Side-chain changes in a minibinder against 3-dehydroquinate dehydratase 2

An arginine stood out from a helix of the target, 3-dehydroquinate dehydratase 2, offering a binder both a charged tip and a long hydrocarbon stem. Beside that helix lay a strand with backbone available for hydrogen bonding, flanked by loops.

The target sequence was: MSLFTILNGPNLNLLGQRQPEIYGYETLADVEADCRAIAEAAGHELFFAQSNREYELIDWIHEARGKSAGIVINPGAFTHTSVAILDALNAFEAPVIEVHISNIHKREVFRHHSYVSTRAEGVIAGLGIEGYGVALRHLINLFSRSS

The starting binder, 74 residues long, was: IIVLMIPDTPRKRKKMREMAEKLRSESKDDVEEVKTEDKKLGDRPRLVLIILYKENPREQAKREIPELIEELMS

Predicted structure:
């Protein structure tokens, strides 16, 4: 049994309401329920959180150190702007997977600098909310192989 | 549009090539384009898979592609 951590940056609290033709009709609560079911079916705990505040995301990454077997992070707008979140993730010593729900404007992301991507072991963008499940299952699988 | 970026290893490179071929041949009704790229982030070599859906992909494609990505990552 271990803990897995899923963190969501700014504006993700509006998922399901904002531009549903791009981001889908599912809410962040729906994502949390799906991910919790995945973790619990594998015998693990889940910490799932969202903040519009950079420092809360940093603090949660710090709290994950030594406790969490991996982080799935959708940094939202902080993807391109937060060296501070990158530094926090660099201090976290288990795997990190970066996810993004939509990629309508993000074709350029991989041509422009993305801070979190330099730390993340993988990036999944454009799978809608399924990206969270894919990322979480991957982290659980890595944990099973290392334990 | 789907973007997957993963570590560049011989095993992952082979798997990504096989997935790209499968999507081009078997998912033409749902997938407009499949691209693969090599990318380096700092000192870390990466493989990038880019999948562009057609406008109204079928529901089975929406379920199948995430599963293929899980397999590729495993």
């Amino acid at each position: 049994m271990s803990l897995f951590t899923i963190l969501n940056g700014p504006n993700l609290n509006l998922l399901g309401q904002r531009q549903p033709e791009i981001y889908g009709y599912e809410t962040l609560a729906d994502v949390e329920a799906d991910c919790r079911a995945i973790a619990e079916a594998a015998g693990h705990e889940l910490f799932f959180a969202q903040s519009n505040r950079e420092y809360e995301l940093i603090d949660w990454i710090h709290e994950a150190r030594g406790k969490s077997a991996g982080i799935v992070i959708n940094p939202g707008a902080f993807t391109h702007t937060s060296v501070a979140i990158l530094d926090a993730l660099n201090a976290f010593e288990a795997p990190v997977i970066e996810v993004h729900i939509s990629n309508i404007h993000k074709r350029e992301v991989f041509r422009h600098h993305s801070y979190v991507s330099t730390r993340a072991e993988g990036v999944i963008a454009g799978l809608g909310i399924e990206g969270y499940g894919v990322a979480l299952r991957h982290l659980i699988n890595l944990f099973s192989r290392s334990s | 549009i789907i973007v997957l970026m993963i570590p560049d290893t011989p095993r992952k490179r082979k798997k990504m090539r096989e997935m790209a071929e499968k999507l081009r041949s078997e998912s033409k009704d749902d997938v407009e384009e499949v691209k693969t790229e090599d990318k380096k982030l700092g000192d870390r070599p990466r493989l990038v898979l880019i999948i562009l859906y057609k406008e109204n992909p079928r529901e089975q494609a929406k379920r199948e592609i995430p599963e293929l990505i899980e397999e590729l990552m495993s």

Every structure and every effect described here was computed, not measured. Each design was made from the best one so far, called the parent, and compared with it.

At the start, the binder's first strand paired with the target's strand, binder Val3 and Met5 making backbone hydrogen bonds to target Ala125 and Val123. Binder Ile2, Pro66 and Ile69 gathered around target Leu127. Farther along the binder's second helix, Glu70 met the arginine, target Arg137, and Met73 rested on target Ile124 and His138. Binder Arg44 and Arg46 hydrogen-bonded to the target backbone from Thr118 to Glu121.

Glu70Phe was, by prediction, a large improvement on this target. The glutamate had lain against target Val134 and Arg137 and formed a salt bridge with the arginine. The phenylalanine packed against Arg137 and His138, while binder Glu67 took over the salt bridge and binder Arg44 lost its bond to target Arg119. The binder probably gained by covering nonpolar surface while still giving the charge a partner. This design became the parent.

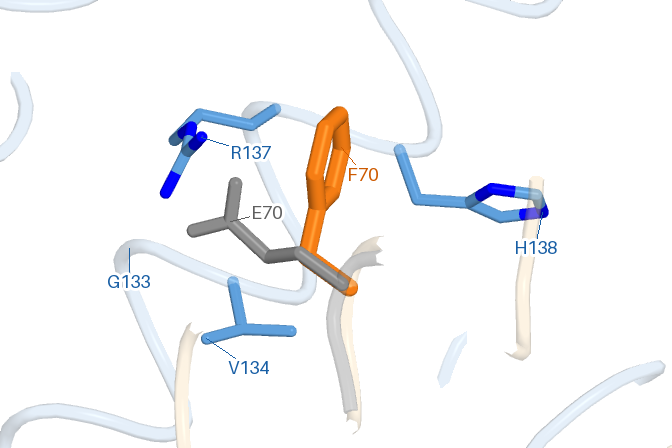
Glu70Phe, with the old side chain in gray, the new one in orange, and target Val134, Arg137 and His138 in blue. These views use one predicted model apiece and draw its polar contacts as dashes; the text counts only contacts that most of the models share.

Phe70Leu seemed neutral for predicted binding. Leucine kept the contacts with target Arg137 and His138 and added Val134, while binder Pro66 lost touch with target Glu130. The position apparently needed hydrophobic bulk more than an aromatic ring. Phe70 stayed.

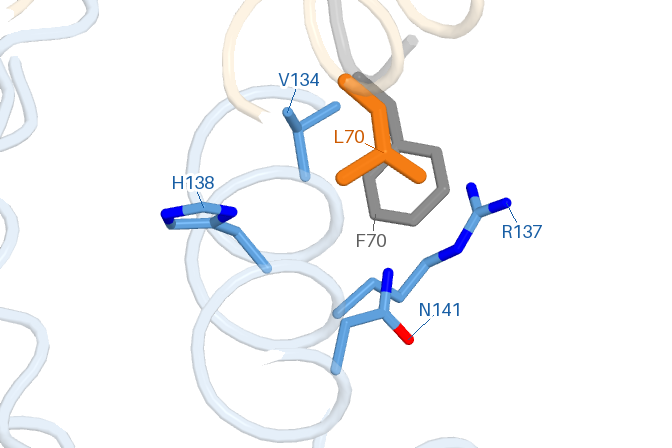
Phe70Leu beside target Val134, Arg137, His138 and Asn141.

Pro7Asn was made in the binder's first strand, and the computed outcome was a steep decline. Proline had only grazed target Glu121, yet the asparagine variant could not be placed reliably on the target. So slight a contact did not explain the loss; proline's restricted backbone may have helped shape the binder.

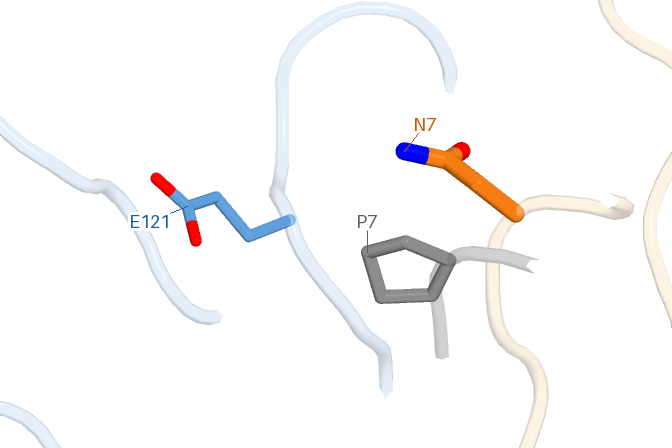
Pro7Asn near target Glu121.

In silico, the Pro7Leu variant's affinity fell far below the parent's. Again no dependable binding arrangement emerged. With both a polar and a nonpolar replacement faring badly, the likelier need was for proline's own geometry, and Pro7 was retained.

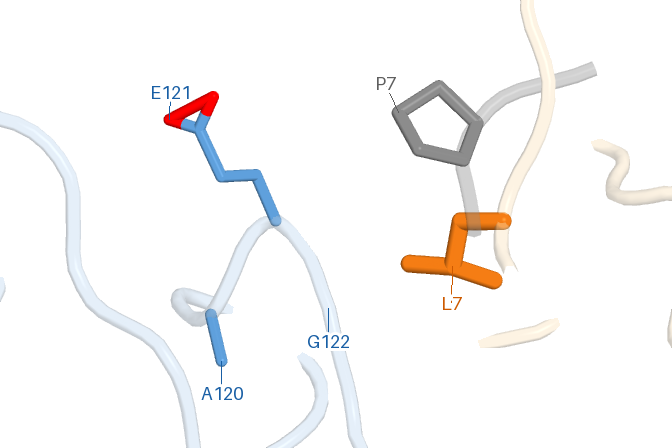
Pro7Leu, laid onto the parent's pose, near target Ala120, Glu121 and Gly122.

Following Leu4Phe, the modelled complex showed greatly impaired binding. Leucine, in the binder's pairing strand, had just brushed target Val123 and Ile124, and with phenylalanine the binder's placement became uncertain. A large, rigid ring may have been hard to accommodate beside the paired strands. The change was dropped.

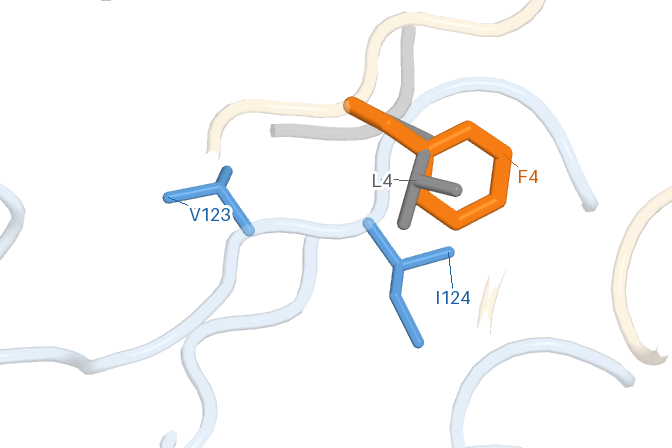
Leu4Phe beside target Val123 and Ile124.

Phe70Asp with Ser74Tyr was a severe predicted impairment. In the parent, Phe70 had covered target Arg137 and His138, and the terminal Ser74 had made a backbone hydrogen bond to target Arg145. The variant gave no trustworthy pose. A short, charged aspartate would be a poor substitute for hydrophobic packing, but the tyrosine could also have been responsible. Neither was kept.

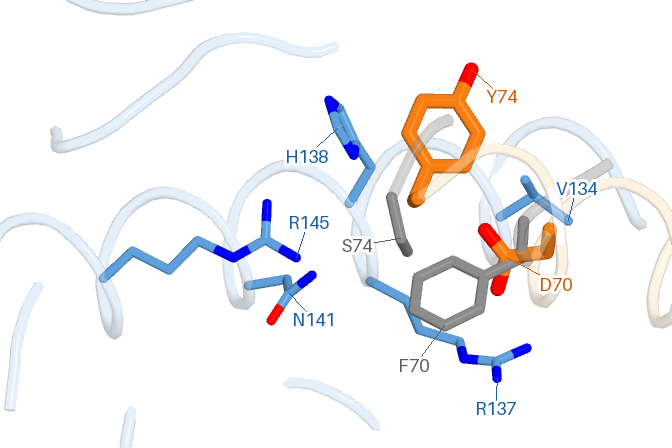
Phe70Asp and Ser74Tyr, laid onto the parent's pose, with target Arg137, His138, Asn141 and Arg145.

Met5Ile together with Leu52Asp seemed to help predicted binding. Isoleucine, whose branched side chain suits strands, preserved methionine's backbone pairing and packing with target Val123. In the binder's third strand, Leu52 had made no lasting target contact, whereas aspartate formed a salt bridge with target Arg107. Binder Arg44 also regained its bond to target Arg119. Either change could have supplied the benefit, and both passed into the new parent.

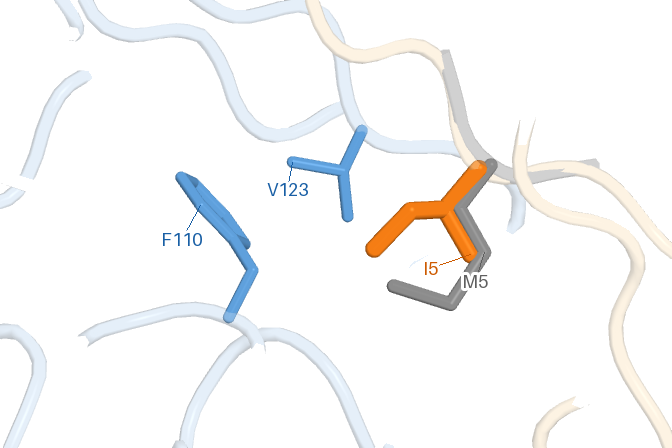
Met5Ile beside target Phe110 and Val123.

Ile1Gly was made at the binder's amino terminus, and the outcome was a computed improvement. Isoleucine had leaned on target Arg107; glycine only skimmed Asn103, Ala125 and Gly126. Meanwhile binder Val3 gained packing against target His105, and binder Asp52 gained a salt bridge with target Lys106. Removing the side chain may have let these residues settle against the target loop. Gly1 was carried forward.

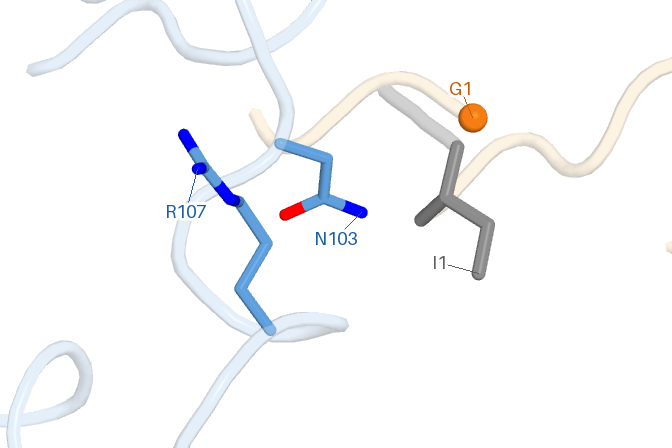
Ile1Gly near target Asn103 and Arg107.

The predicted affinity of the variant carrying Gly1His and Val3Leu was on par with the parent's. Histidine reached target Lys106, and leucine kept valine's backbone bond to Ala125 and contact with His105 while adding packing on Ala125. The extra contacts brought no net benefit, although opposing effects could have cancelled. The parent was unchanged.

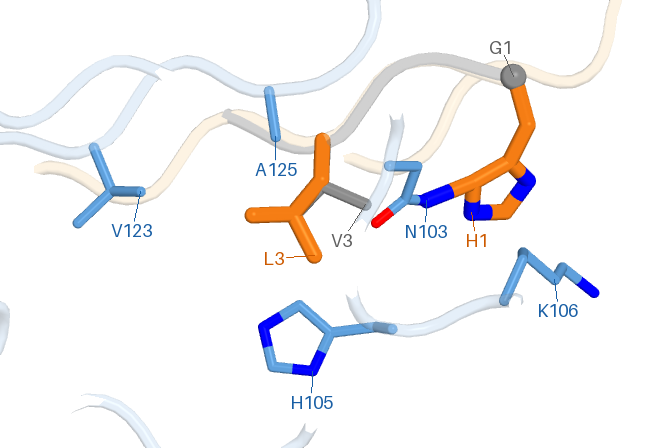
Gly1His and Val3Leu with target Asn103, His105, Lys106 and Ala125.

Following Arg17Lys, the complex showed essentially unchanged binding in the prediction. Neither side chain at this position in the binder's first helix held a steady contact with the target, and the positive charge was conserved. Binder Arg44 picked up a bond to the backbone of target Ala120, to no evident advantage. Arg17 stayed.

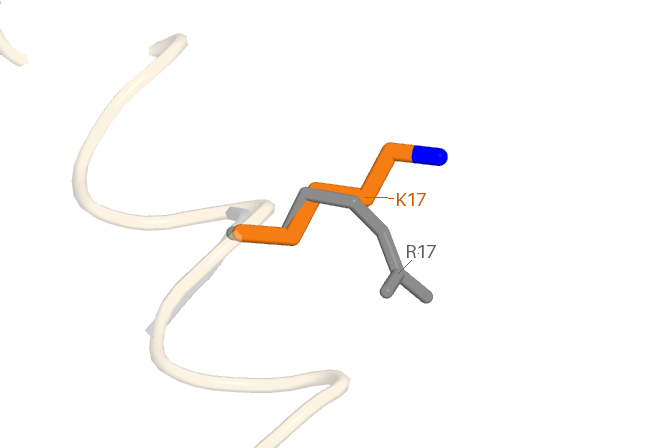
Arg17Lys, with no target residue close enough to be drawn.

Phe70Leu, now made in the parent bearing Gly1, Ile5 and Asp52, was a predicted wash. Phenylalanine here rested on target Arg137, whereas leucine spread over Val134, Arg137 and His138. Binder Pro66 again lost target Glu130. The two hydrophobic residues had thus proved about equivalent in two modelled backgrounds, and Phe70 remained.

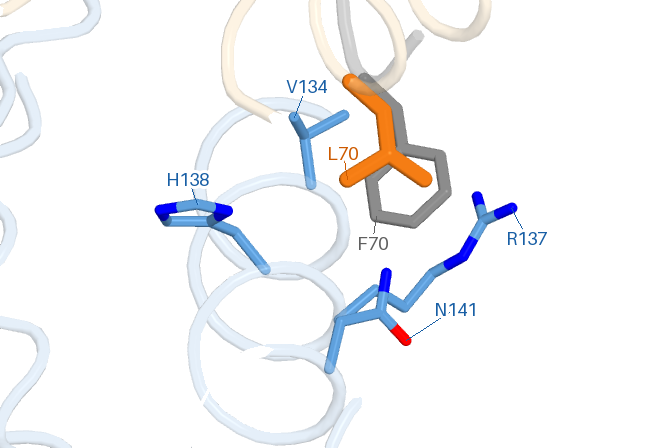
Phe70Leu against target Val134, Arg137, His138 and Asn141.

Leu4Phe combined with Ile5Met seemed to hurt computed binding. Phenylalanine pressed on target Ile124, which leucine had hardly reached, and methionine kept the existing contacts with Val123. Binder Leu41 gained target Thr118, but binder Met73 lost its hold on Ile124. The ring may have displaced a useful contact, though the return to methionine could have contributed. Both changes were dropped.

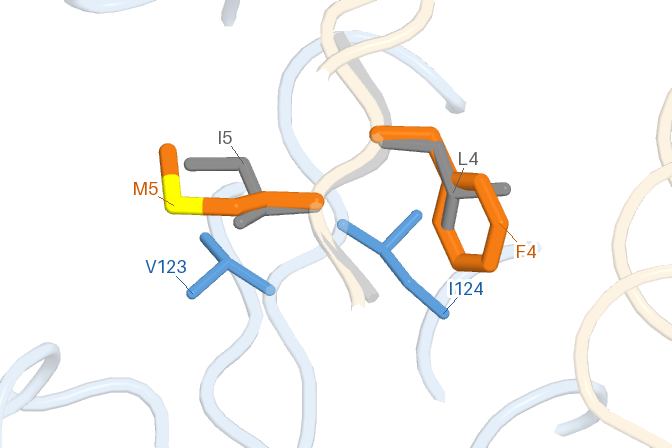
Leu4Phe and Ile5Met beside target Val123 and Ile124.

Ser27Tyr and Arg44Lys were made together, and the predicted outcome was an improvement. Position 27, in the binder's first helix, had no stable target contact before or after. In the third strand, Arg44 had bonded to the backbone of target Thr118 and Arg119, while lysine bonded only to Thr118. These contacts did not explain the gain, and neither change could be credited alone. This design became the parent.

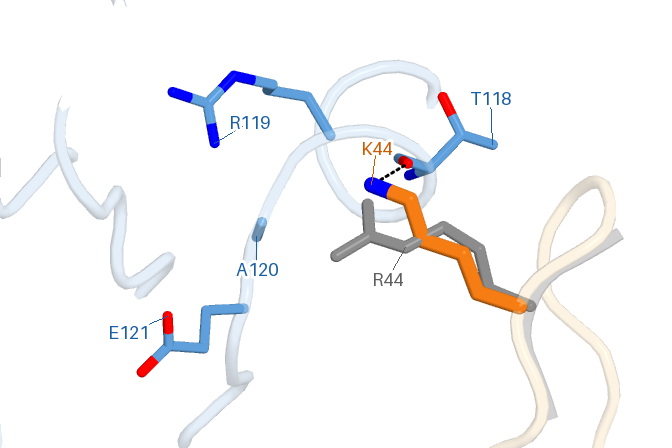
Arg44Lys near target Thr118, Arg119, Ala120 and Glu121.

In silico, the Arg46Leu variant's affinity declined relative to the parent's. This third-strand arginine had hydrogen-bonded to the backbone of target Ala120. Leucine's side chain cannot donate such a bond and found no steady contact, which probably accounted for the decline. Binder Leu41 gained target Thr118, and binder Arg11 no longer sat near the like charge of target Arg145, but these shifts did not compensate. Arg46 was kept.

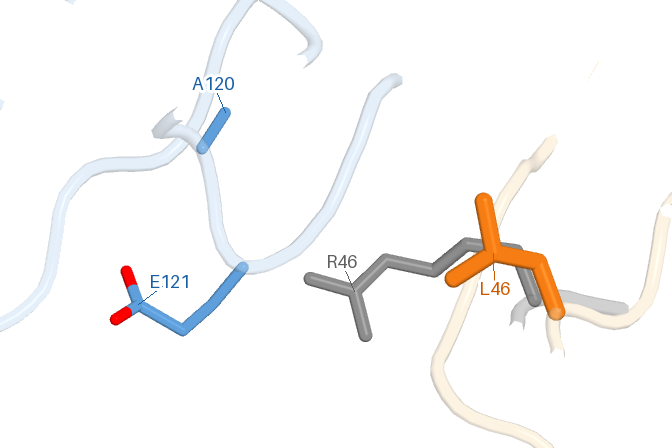
Arg46Leu near target Ala120 and Glu121.

Following Ile2Tyr, modelled binding was sharply impaired. Isoleucine, in the binder's first strand, had nestled against target Leu127; tyrosine touched both Leu127 and Gly126. The contacts alone did not explain the fall, but a long ring with a polar tip may have fitted poorly in the hydrophobic cluster around Leu127. Ile2 stayed.

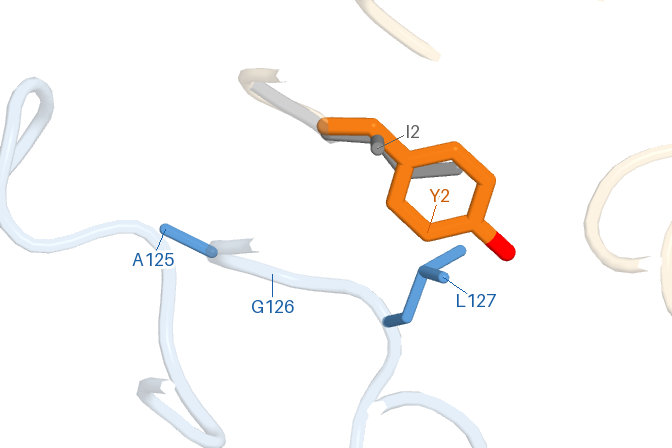
Ile2Tyr beside target Ala125, Gly126 and Leu127.

Gly1Lys was a predicted impairment. Like glycine, lysine made only glancing contact, in its case with target Ser102, Ala125 and Gly126. However, binder Val3 lost target His105 and binder Asp52 lost target Lys106, the very contacts that had arrived with glycine. Binder Arg11 also moved clear of target Arg145. A long, positive side chain probably sat poorly beside a loop bearing Lys106 and Arg107, and Gly1 was retained.

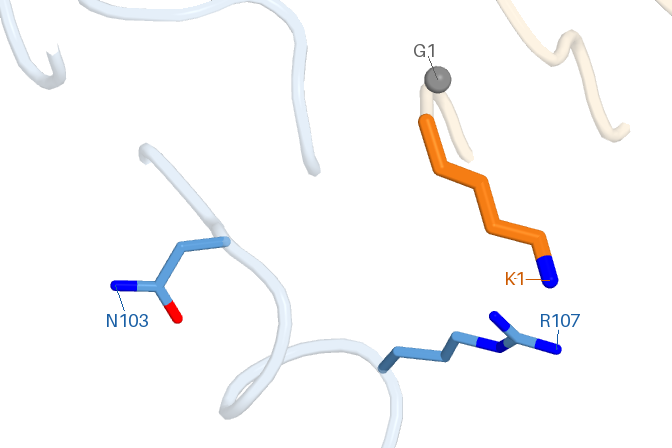
Gly1Lys near target Asn103 and Arg107.

Gly1Pro with Ser74Asn seemed to weaken predicted binding. Proline lay against target Asn103 and Lys106, where glycine had offered little. Asparagine kept serine's backbone bond to target Arg145, added hydrogen bonds to His138 and Asn141, and packed against the latter, while binder Met73 gained target Ile97. Losing the salt bridge between binder Asp52 and target Lys106 may have outweighed all this, though the two changes were not separated. Neither was adopted.

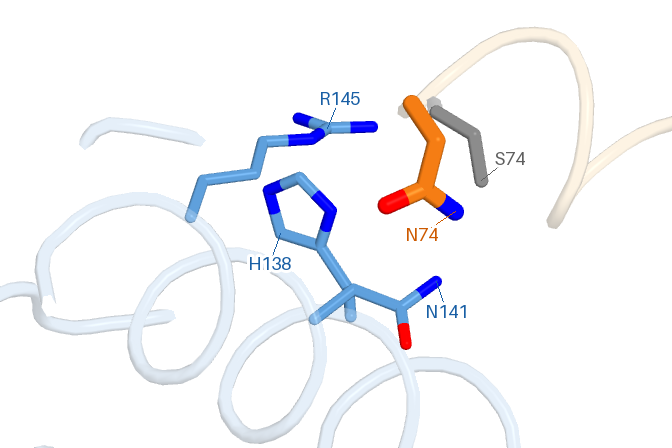
Ser74Asn with target His138, Asn141 and Arg145.

Ile2Val and Leu4Tyr were made in the pairing strand, and the computed outcome was a large decline. Valine kept target Leu127 and added Gly126, tyrosine turned leucine's light touch on Ile124 into packing, and binder Pro66 lost target Glu130. The result fitted the earlier trouble with a ring at position 4, although the smaller valine might also have filled its space less well. The parent stood.

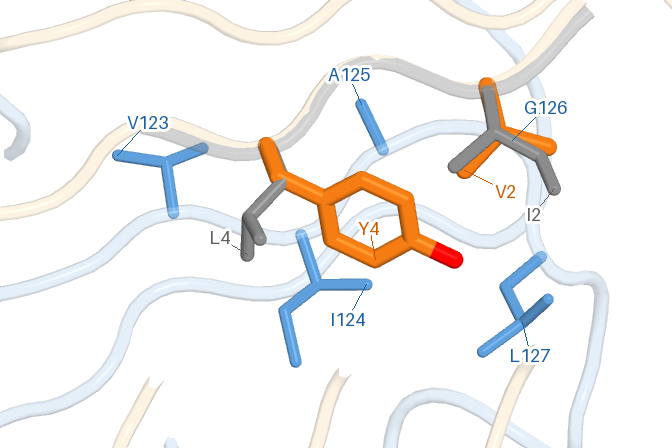
Ile2Val and Leu4Tyr along target Val123, Ile124, Gly126 and Leu127.

The expected affinity of the variant carrying Leu4Tyr and Arg46Glu dropped far below the parent's. No reliable complex emerged to compare with Leu4's light contacts or Arg46's bond to target Ala120. Glutamate could not donate that bond and might have been repelled by target Glu121, while tyrosine again put a ring at position 4. Either could have done the damage, and both were discarded.

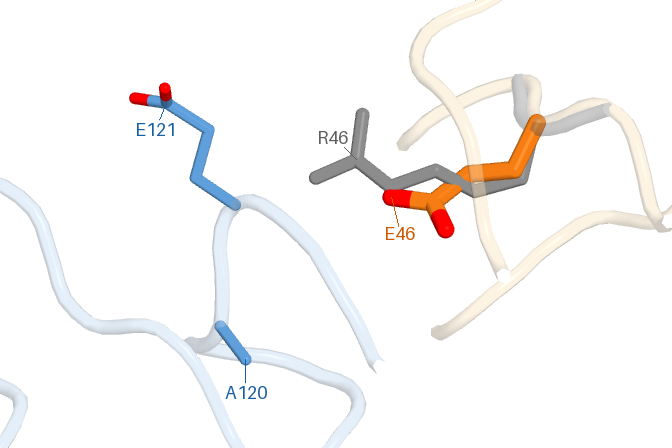
Arg46Glu, laid onto the parent's pose, near target Ala120 and Glu121.

The best design overall was the one that had added Ser27Tyr and Arg44Lys to Glu70Phe, Met5Ile, Leu52Asp and Ile1Gly. It was predicted to bind far better than the start, and its interface was modelled with confidence, although binder Arg11 remained close to the like charge of target Arg145.

Its sequence was: GIVLIIPDTPRKRKKMREMAEKLRSEYKDDVEEVKTEDKKLGDKPRLVLIIDYKENPREQAKREIPELIFELMS

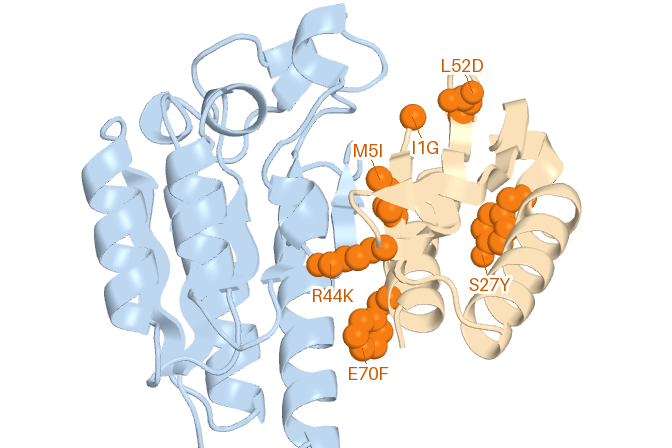
The whole final complex, with the target in pale blue, the binder in pale orange, and side chains that differ from the start as orange spheres.

Taken together, the predictions favored a binder strand whose positions 3 and 5 paired with target Ala125 and Val123, with Ile2 against target Leu127. On the second helix they favored phenylalanine or leucine at position 70, covering target Arg137 while Glu67 supplied the salt bridge, and Pro66 and Met73 packed on either side. Around this core they favored a hydrogen-bond donor, Arg46, for the backbone of target Ala120, and glycine over isoleucine or lysine at position 1. The best design also set Asp52 against target Lys106 and Lys44 against target Thr118, though their benefits, like those of Ile5 and Tyr27, were seen only in pairs.

The predictions disfavored aromatic rings at binder positions 2 and 4, replacement of Pro7, an acidic residue at position 70, and loss of the donor at position 46. Added contacts were no guarantee of better predicted binding, especially when they came at the expense of a neighbor's.